# Mutating an antibody Fv against an NlpC/P60 domain

The target was an NlpC/P60 domain-containing protein from an unclassified Desulfotomaculum, possibly a single domain of it: MQYKTGTNVDSIADLKKGDLVFFATDAPKPDITHVGIYIGAGRFIHAANKKEGTIISKLEEPKYLSAFRGGRRFL

The starting binder was an antibody Fv: VH: QVQLVQSGAEVKKTGSSVKVSCKASGYSFTDFESHWVRQAPGQALEWMGHFYIRPGYIKYNDKFKGRVTLTVDRSMSTAYMELSSLRSEDTAMYYCKTKYNGDVYWGQGTMVTVSS VL: DIVMTQSPDSLAVSLGERATINCKSSQSLLDSEDGKNFLTWYQQKPGQPPKLLIYWASTRASGVPDRFSGSGSGTDFTLTISSLQAEDVAVYYCQNELSSVKTFGQGTKVEIK

The two are predicted to dock like this:
């Protein structure tokens, strides 16, 4: 990715369609383990696990709220 | 060690408001998830709402019809629950709760008594 | 909202005997993504905040004695105390943790007969 300017999105309320969303699902480890694409209305598309492939999930689920580590918007 | 310490008991008149505080210690406040639960004397536990600080996400139980407001003060590491337009049936023990590293921690509870 | 119904409302059990508490939800608590039932059990002794006993329907929380076990799936769940002790006198609550509104059951009071 060359010199593309991206901006951080710190709050779920500020997400827009197309933003990347990042999760750390292996607490207490801080590492980002999961990435999705926000598609509006509190929903995101992601590759869930080894068996299911790509699915749509809701950010309001406790596991995603606890694991949320911000978003990134590319202009 | 995680601790939640709540403000003291309150006696209020119907129609007024109450604001209960919950001071968190023992971990980063950015990771704090405030969950609020009340219990009227002799009654079941009732979930009121939650506020996840890092994502900035708030959800209320619609049963309260907008009477509940959850806020935080990051500098004081404190979460607040405000209940407005108090009624006698709002007399209850109010608890804050958090989850951290797979464990659940409760505050000691704040008794709110509402009288006419 | 998912309605949580416990039964019985109260029960009296002799020391050392088995206590069984049922919890039924109006909708399935099985999460298709995780394959886990998002059903939690709490114990509440008089004058104290609730204490976590069981999560994911059957996983014992840290420090909870082996006599406590949870079972069930979907809409029907059970908390079992295999050999009731004096310190187990409490009110027990199930809670839905699948939906955004985290409803509780009405509670079951356990007493010594």
């Amino acid at each position: 990715m060359q010199y593309k300017t991206g901006t951080n999105v710190d709050s779920i309320a500020d997400l827009k369609k197309g933003d990347l969303v990042f999760f750390a699902t292996d607490a207490p480890k801080p590492d980002i383990t999961h990435v999705g694409i926000y598609i509006g209305a509190g929903r995101f598309i992601h590759a869930a696990n080894k068996k299911e492939g790509t699915i749509i999930s809701k950010l309001e689920e406790p596991k995603y709220l606890s694991a949320f580590r911000g978003g990134r918007r590319f202009l | 060690q995680v601790q939640l310490v709540q403000s003291g008991a309150e006696v209020k008149k119907t129609g007024s408001s109450v604001k209960v505080s919950c001071k968190a210690s023992g971990y980063s406040f950015t990771d704090f998830e405030s969950h609020w639960v009340r219990q009227a004397p002799g009654q079941a536990l009732e979930w009121m709402g939650h506020f996840y600080i890092r994502p900035g996400y708030i959800k209320y139980n619609d049963k309260f019809k907008g009477r509940v407001t959850l806020t935080v003060d990051r500098s004081m590491s404190t979460a607040y629950m405000e209940l407005s337009s108090l009624r006698s049936e709002d007399t209850a023990m109010y608890y804050c709760k958090t989850k951290y590293n797979g464990d659940v921690y409760w505050g000691q509870g704040t008794m709110v008594t509402v009288s006419s | 909202d998912i309605v949580m119904t416990q039964s019985p409302d109260s029960l009296a059990v002799s020391l050392g005997e088995r206590a069984t508490i049922n919890c039924k939800s109006s909708q399935s608590l099985l999460d298709s993504e995780d394959g886990k039932n998002f059903l939690t059990w709490y114990q509440q002794k008089p004058g104290q905040p609730p204490k976590l006993l069981i999560y994911w329907a059957s996983t014992r929380a840290s420090g909870v004695p082996d006599r406590f076990s949870g079972s069930g799936s979907g809409t029907d769940f059970t908390l079992t105390i295999s050999s009731l002790q004096a310190e187990d006198v409490a009110v027990y609550y199930c809670q839905n943790e699948l939906s955004s509104v985290k409803t509780f059951g009405q509670g079951t009071k356990v007493e010594i007969k």

Numbering runs sequentially along each chain, not by an antibody scheme. Binder residues are marked VH or VL, and unmarked residues belong to the target. Nothing was measured: the structures were predicted, and every effect on binding was judged from how a model rated the interface.

## The site

The site centered on a helix running from Pro62 to Ser66, flanked by Glu60 and Glu61 on one side and Phe68 and Arg69 on the other. Ile12 and Ile55 added hydrophobic surface, and a loop bearing Ala27 and Pro28 lay at the edge.

In the starting model, CDR-H2 covered the patch formed by Ile12, Leu65 and Phe68, while VH Glu33 in CDR-H1 hydrogen-bonded to Ser66. In CDR-L1, VL Asp31, Glu33 and Asp34 formed salt bridges with Lys63.

Each step mutated the template, meaning the best design so far.

## Step 1: VH H50L, VH R54Q and VL E33S

The combination of VH H50L, VH R54Q and VL E33S ranked far lower than the starting design. The model could not place it reliably, so only the old contacts can be interpreted. VH His50 had grazed Leu65, and VH Arg54 had rested against Arg69 despite their like charges. VL Glu33 had bridged to Lys63, hydrogen-bonded to Ser57 and Tyr64, and leaned on Ile55. Serine lacks both its reach and its charge, a plausible cost, though the VH mutations may have contributed.

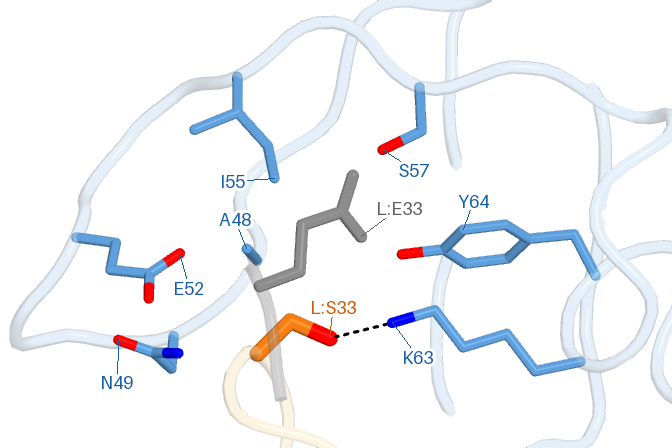
VL E33S is shown near Ile55, Ser57, Lys63 and Tyr64, with the old side chain gray, the new one orange and target residues blue. Each close-up shows one of several predicted models, with close polar atoms joined by dashes; the description keeps to bonds found in a majority of the models.

## Step 2: VH R54M and G56S

VH R54M with G56S, both in CDR-H2, was strongly disfavored by the calculation. No dependable binding mode emerged. Methionine removed the positive charge beside Arg69, which looks helpful on paper, but arginines can stack their flat guanidinium groups. VH Gly56 had only brushed Ser11, yet glycine permits backbone angles that serine finds costly. Either explanation is possible.

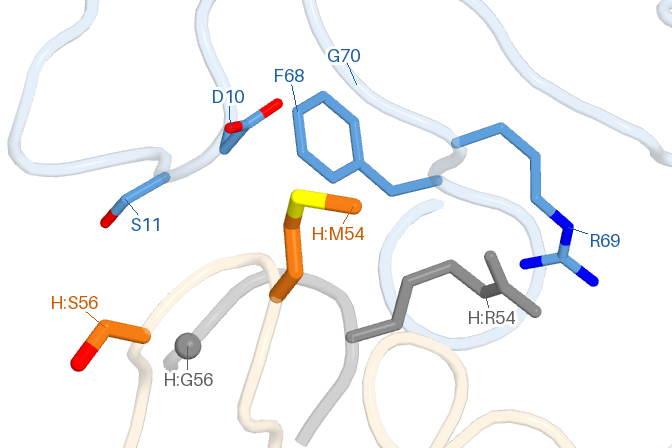
VH R54M and G56S are shown with Asp10, Ser11, Phe68 and Arg69.

## Step 3: VH P55N, VL E33D and VL D34F

Predicted affinity was much lower with VH P55N, VL E33D and VL D34F. The variant's placement was uncertain. VH Pro55 had nestled against Ile12, Leu65 and Phe68, with backbone hydrogen bonds to Ser11 and Ile12, and polar asparagine is a poor match for that patch. In CDR-L1, one acid facing Lys63 was shortened and another became aromatic, so both sides of the interface were probably disturbed.

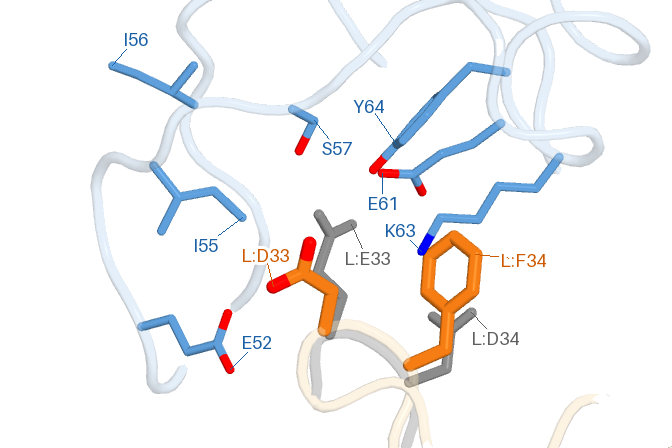
VL E33D and D34F are laid onto the earlier pose, near Glu61, Lys63 and Tyr64.

## Step 4: VH G56P and VL D34E

Pairing VH G56P with VL D34E was predicted to be strongly deleterious. The model settled on no trustworthy complex. Glutamate kept the charge with which VL Asp34 had engaged Lys63, but extended it by a methylene. Proline replaced the most flexible residue with the most constrained, directly after VH Pro55. A distorted CDR-H2 turn is a reasonable guess, although neither mutation was tested alone.

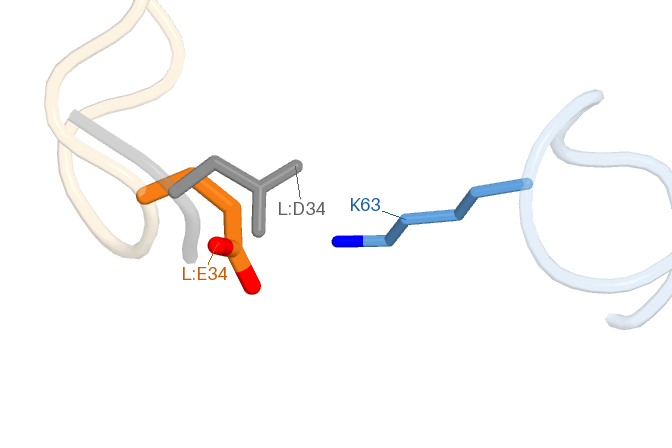
VL D34E is laid onto the earlier pose beside Lys63.

## Step 5: VH P55A and VL D34Q

The variant carrying VH P55A and VL D34Q ranked far below the template. It could not be docked with any certainty. Alanine offers Ile12, Leu65 and Phe68 less surface than proline and leaves the backbone freer. Glutamine can hydrogen-bond to Lys63 but cannot form a salt bridge. Both losses may have mattered.

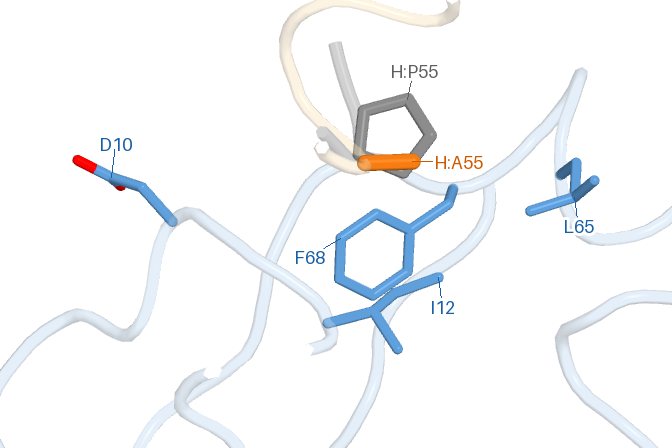
VH P55A is shown facing Ile12, Leu65 and Phe68.

## Step 6: VH P55L, Y57F and N101S

With VH P55L, Y57F and N101S, predicted affinity fell sharply. The resulting geometry was unreliable. Leucine kept VH position 55 hydrophobic, but proline's compact ring and fixed backbone may count for more than hydrophobicity alone. VH Tyr57 had lain against Glu60 and Leu65 and hydrogen-bonded to Glu60, and phenylalanine lacks the hydroxyl for that bond. VH Asn101 in CDR-H3 had merely skimmed Pro28.

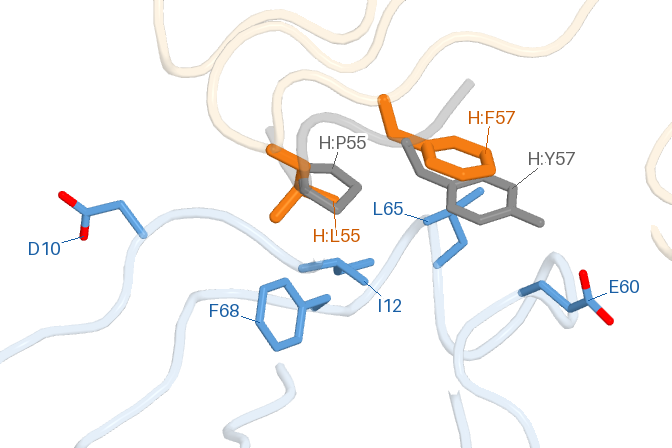
VH P55L and Y57F are shown with Ile12, Glu60, Leu65 and Phe68.

## Step 7: VH Y52D, VH Y57F and VL S100I

The calculation heavily disfavored VH Y52D, VH Y57F and VL S100I together. It gave no credible arrangement of the partners. VH Tyr52 had covered Leu65 and Ser66, and aspartate put a small, charged group where a ring had shielded hydrophobic surface. The other mutations each removed a hydroxyl near Glu60, which VL Ser100 in CDR-L3 had lightly touched. Any of these could account for the drop.

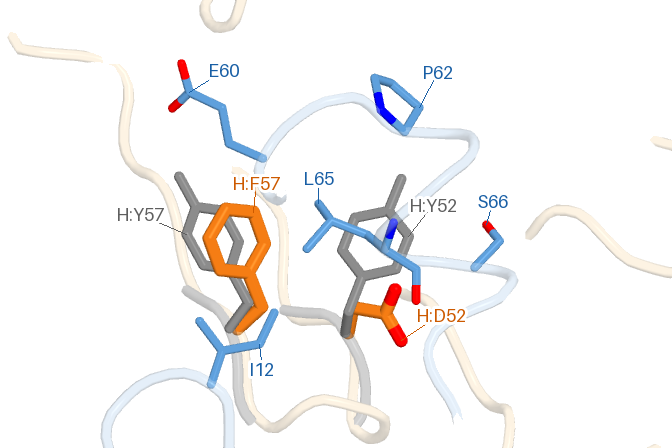
VH Y52D and Y57F are laid onto the earlier pose near Glu60, Leu65 and Ser66.

## Step 8: VH N101Y, VH V104T and VL F38Y

The combination of VH N101Y, VH V104T and VL F38Y ranked higher and became the template. VH Tyr101 lay against Ala27 and Pro28, where asparagine had only skimmed the proline. VL Tyr38 came within light contact of Lys63, whereas VH position 104 stayed clear of the target.

Elsewhere, VL Lys102 met Pro62 and VL Glu33 gained a backbone hydrogen bond to Asn49. VH Pro55 lost its bond to Ser11, and VL Asp34 kept its salt bridge but no longer pressed against Lys63. The gain may reflect this broader resettling, and no single mutation can be credited.

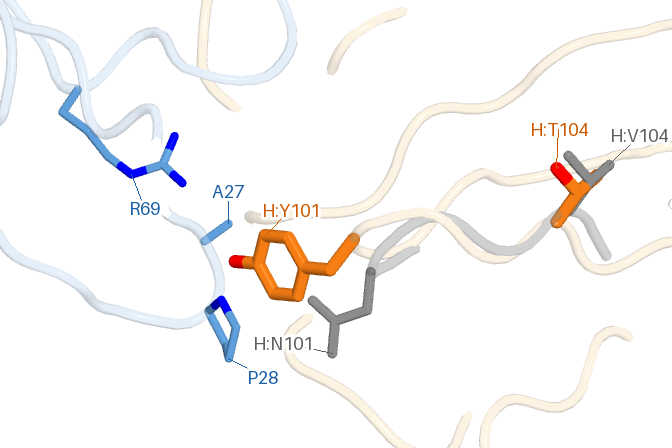
VH N101Y and V104T are shown with Ala27, Pro28 and Arg69.

## Step 9: VH Y101N and G102N

VH Y101N with G102N was favored by the calculation, and both were carried forward. The restored VH Asn101 now sat against Pro28, while VH Asn102 brushed Ala27, which glycine had not steadily reached. An aromatic ring was therefore unnecessary here. The new asparagine may have shaped CDR-H3 to fit the target loop, but the pair was not separated.

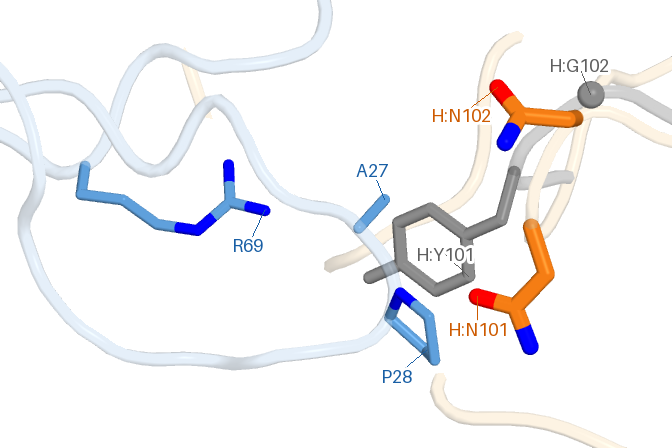
VH Y101N and G102N are shown near Ala27 and Pro28.

## Step 10: VH S34A and VL S99T

VH S34A plus VL S99T was predicted to be beneficial, giving a new template. VH position 34 made no lasting contact before or after, and VL position 99 grazed Pro62 as either serine or threonine. The contacts do not explain the gain, though better support for the loops is conceivable.

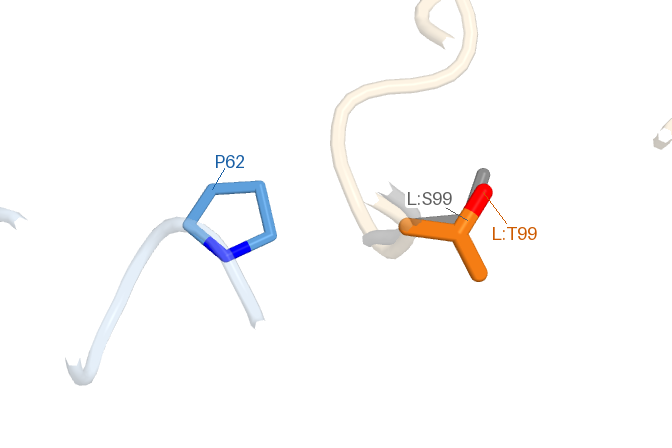
VL S99T is shown beside Pro62.

## Step 11: VH S28D, VH I53V and VL G35Q

VH S28D, VH I53V and VL G35Q were together predicted to be neutral, and the template was kept. None of these positions engaged the target in either form. VH Ile53 and VL Gly35 both adjoin contact residues, so belonging to a binding loop did not by itself make a position sensitive.

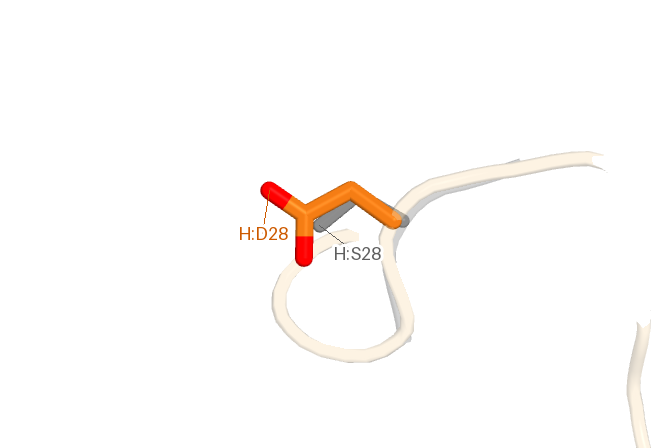
VH S28D is shown with no target residue close enough to draw.

## Step 12: VH T30N and VL G35Q

Predicted affinity was essentially unchanged by VH T30N with VL G35Q, so neither was adopted. The old and new residues all stayed off the target, leaving the added amides without a steady partner across the interface.

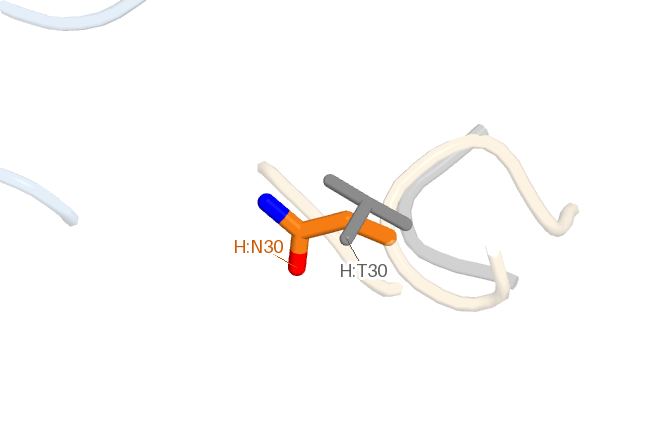
VH T30N is shown, with the target too distant to draw.

## Step 13: VL E97Y and T99R

The CDR-L3 pair VL E97Y and T99R ranked about level with the template and was not retained. Both positions had only grazed Pro62. VL Tyr97 now rested on it, and VL Arg99 formed a salt bridge with Glu61. Such contacts look attractive, but the cost of desolvating charges and ordering a long side chain may have offset them.

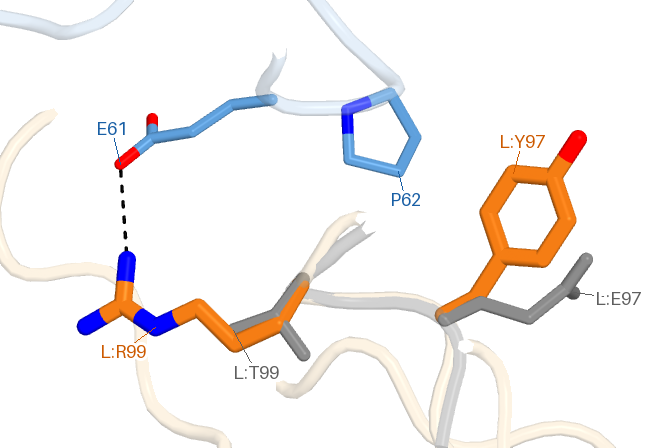
VL E97Y and T99R are shown with Glu61 and Pro62.

## Step 14: VH E33D, Y52N and R54T

VH E33D, Y52N and R54T together ranked far lower than the template. No well-defined complex was predicted. Each mutation shortened a contact residue: VH Glu33 had hydrogen-bonded to Ser66, VH Tyr52 had covered Leu65 and Ser66, and VH Arg54 had lain along Arg69. The smaller side chains probably could not span the same distances.

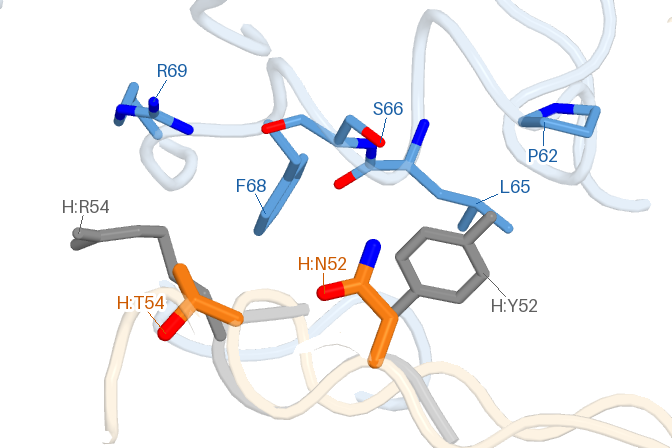
VH Y52N and R54T are laid onto the earlier pose near Leu65, Ser66 and Arg69.

## Step 15: VL Y38W and E97N

The calculation was indifferent to VL Y38W with E97N, and the template stood. Tryptophan made fuller contact with Lys63 than tyrosine had, while VL position 97 still just reached Pro62. Meanwhile, VL Ser100 lost a hydrogen bond that it made to the Glu60 backbone in the template. The gain and loss may have canceled.

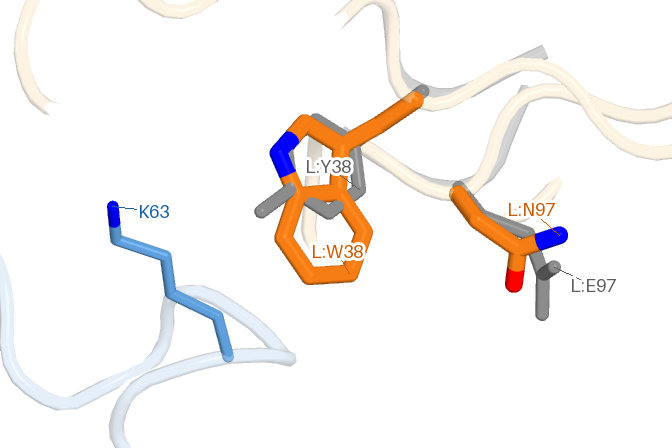
VL Y38W and E97N are shown with Lys63.

## Step 16: VH S28D and T30N

Combining VH S28D and T30N in CDR-H1 was predicted to be neutral, and they were set aside. As in steps 11 and 12, neither position held any contact with the target, suggesting that this stretch tolerates polar substitutions.

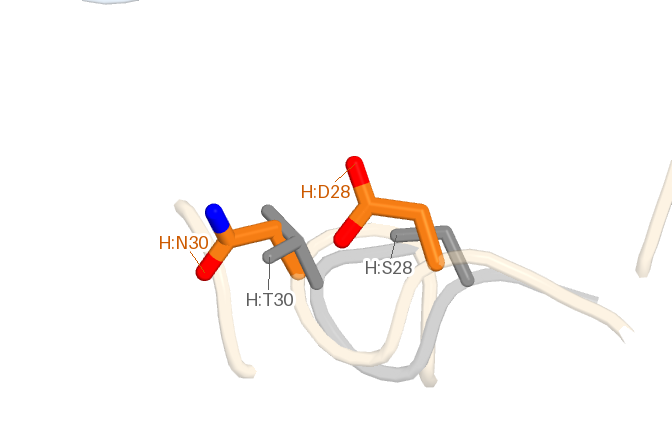
VH S28D and T30N are shown with no target residue within drawing range.

## Step 17: VL D34Y and S100K

VL D34Y with S100K was predicted to be strongly deleterious. VL Tyr34 lay against Lys63 but gave up the salt bridge. VL Lys100 leaned on Glu60 and paired with its charge, replacing serine's hydrogen bond to the backbone. The new salt bridge did not rescue the variant. Every variant that replaced VL Asp34 ranked far lower, which suggests a need for a short acid there, although other mutations always accompanied the replacement.

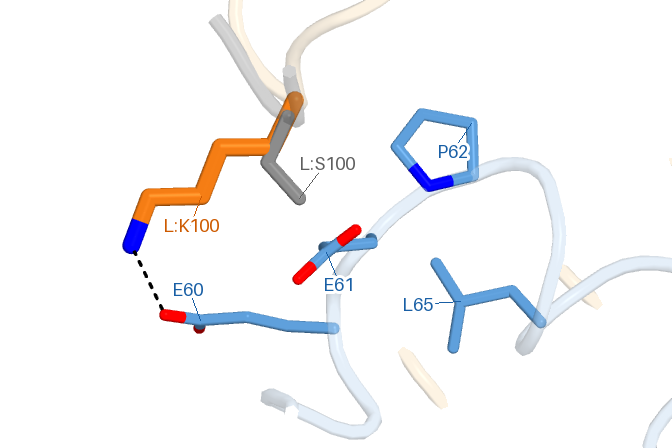
VL S100K is shown with Glu60, Glu61, Pro62 and Leu65.

## The final design

The best design was the template from step 10: VH: QVQLVQSGAEVKKTGSSVKVSCKASGYSFTDFEAHWVRQAPGQALEWMGHFYIRPGYIKYNDKFKGRVTLTVDRSMSTAYMELSSLRSEDTAMYYCKTKYNNDTYWGQGTMVTVSS VL: DIVMTQSPDSLAVSLGERATINCKSSQSLLDSEDGKNYLTWYQQKPGQPPKLLIYWASTRASGVPDRFSGSGSGTDFTLTISSLQAEDVAVYYCQNELTSVKTFGQGTKVEIK

It differed from the start by VH S34A, G102N and V104T and by VL F38Y and S99T. It ranked far higher than the start, and its interface was predicted with confidence.

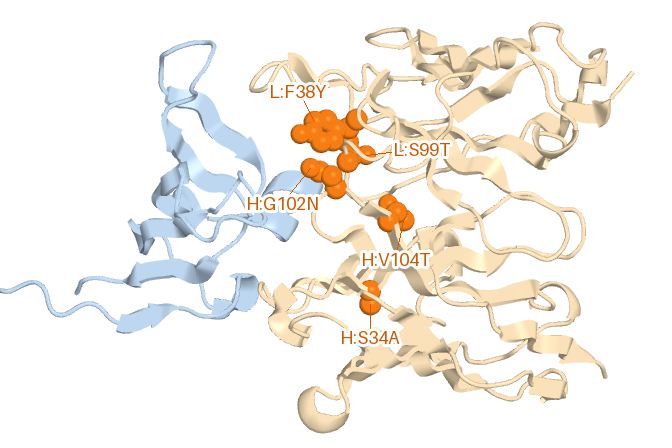
The final complex is shown with the target pale blue, the binder pale orange and the side chains that differ from the start as orange spheres.

## What this target wants from a binder

The predictions favored keeping the original core. In VH, that meant compact, rigid Pro55 against Ile12, Leu65 and Phe68, followed by flexible Gly56. It also meant aromatic Tyr52 over Leu65 and Ser66, the Tyr57 hydroxyl at Glu60, Glu33 reaching Ser66, and long Arg54 beside Arg69. In VL, they favored acidic Asp31, Glu33 and Asp34 around Lys63, with small, polar Ser100 at the Glu60 backbone. Because mutations came in groups, these preferences are inferences, and VL Asp31 was never varied.

The predicted gains came from modest changes around that core, leaving VH Asn101 on Pro28 and VL Lys102 on Pro62. The calculations argued against shortening the core side chains, altering the VH Pro55–Gly56 turn or trading away the acids at Lys63. Variants that added salt bridges to Glu60 or Glu61, or larger rings at Pro62 or Lys63, brought no predicted advantage.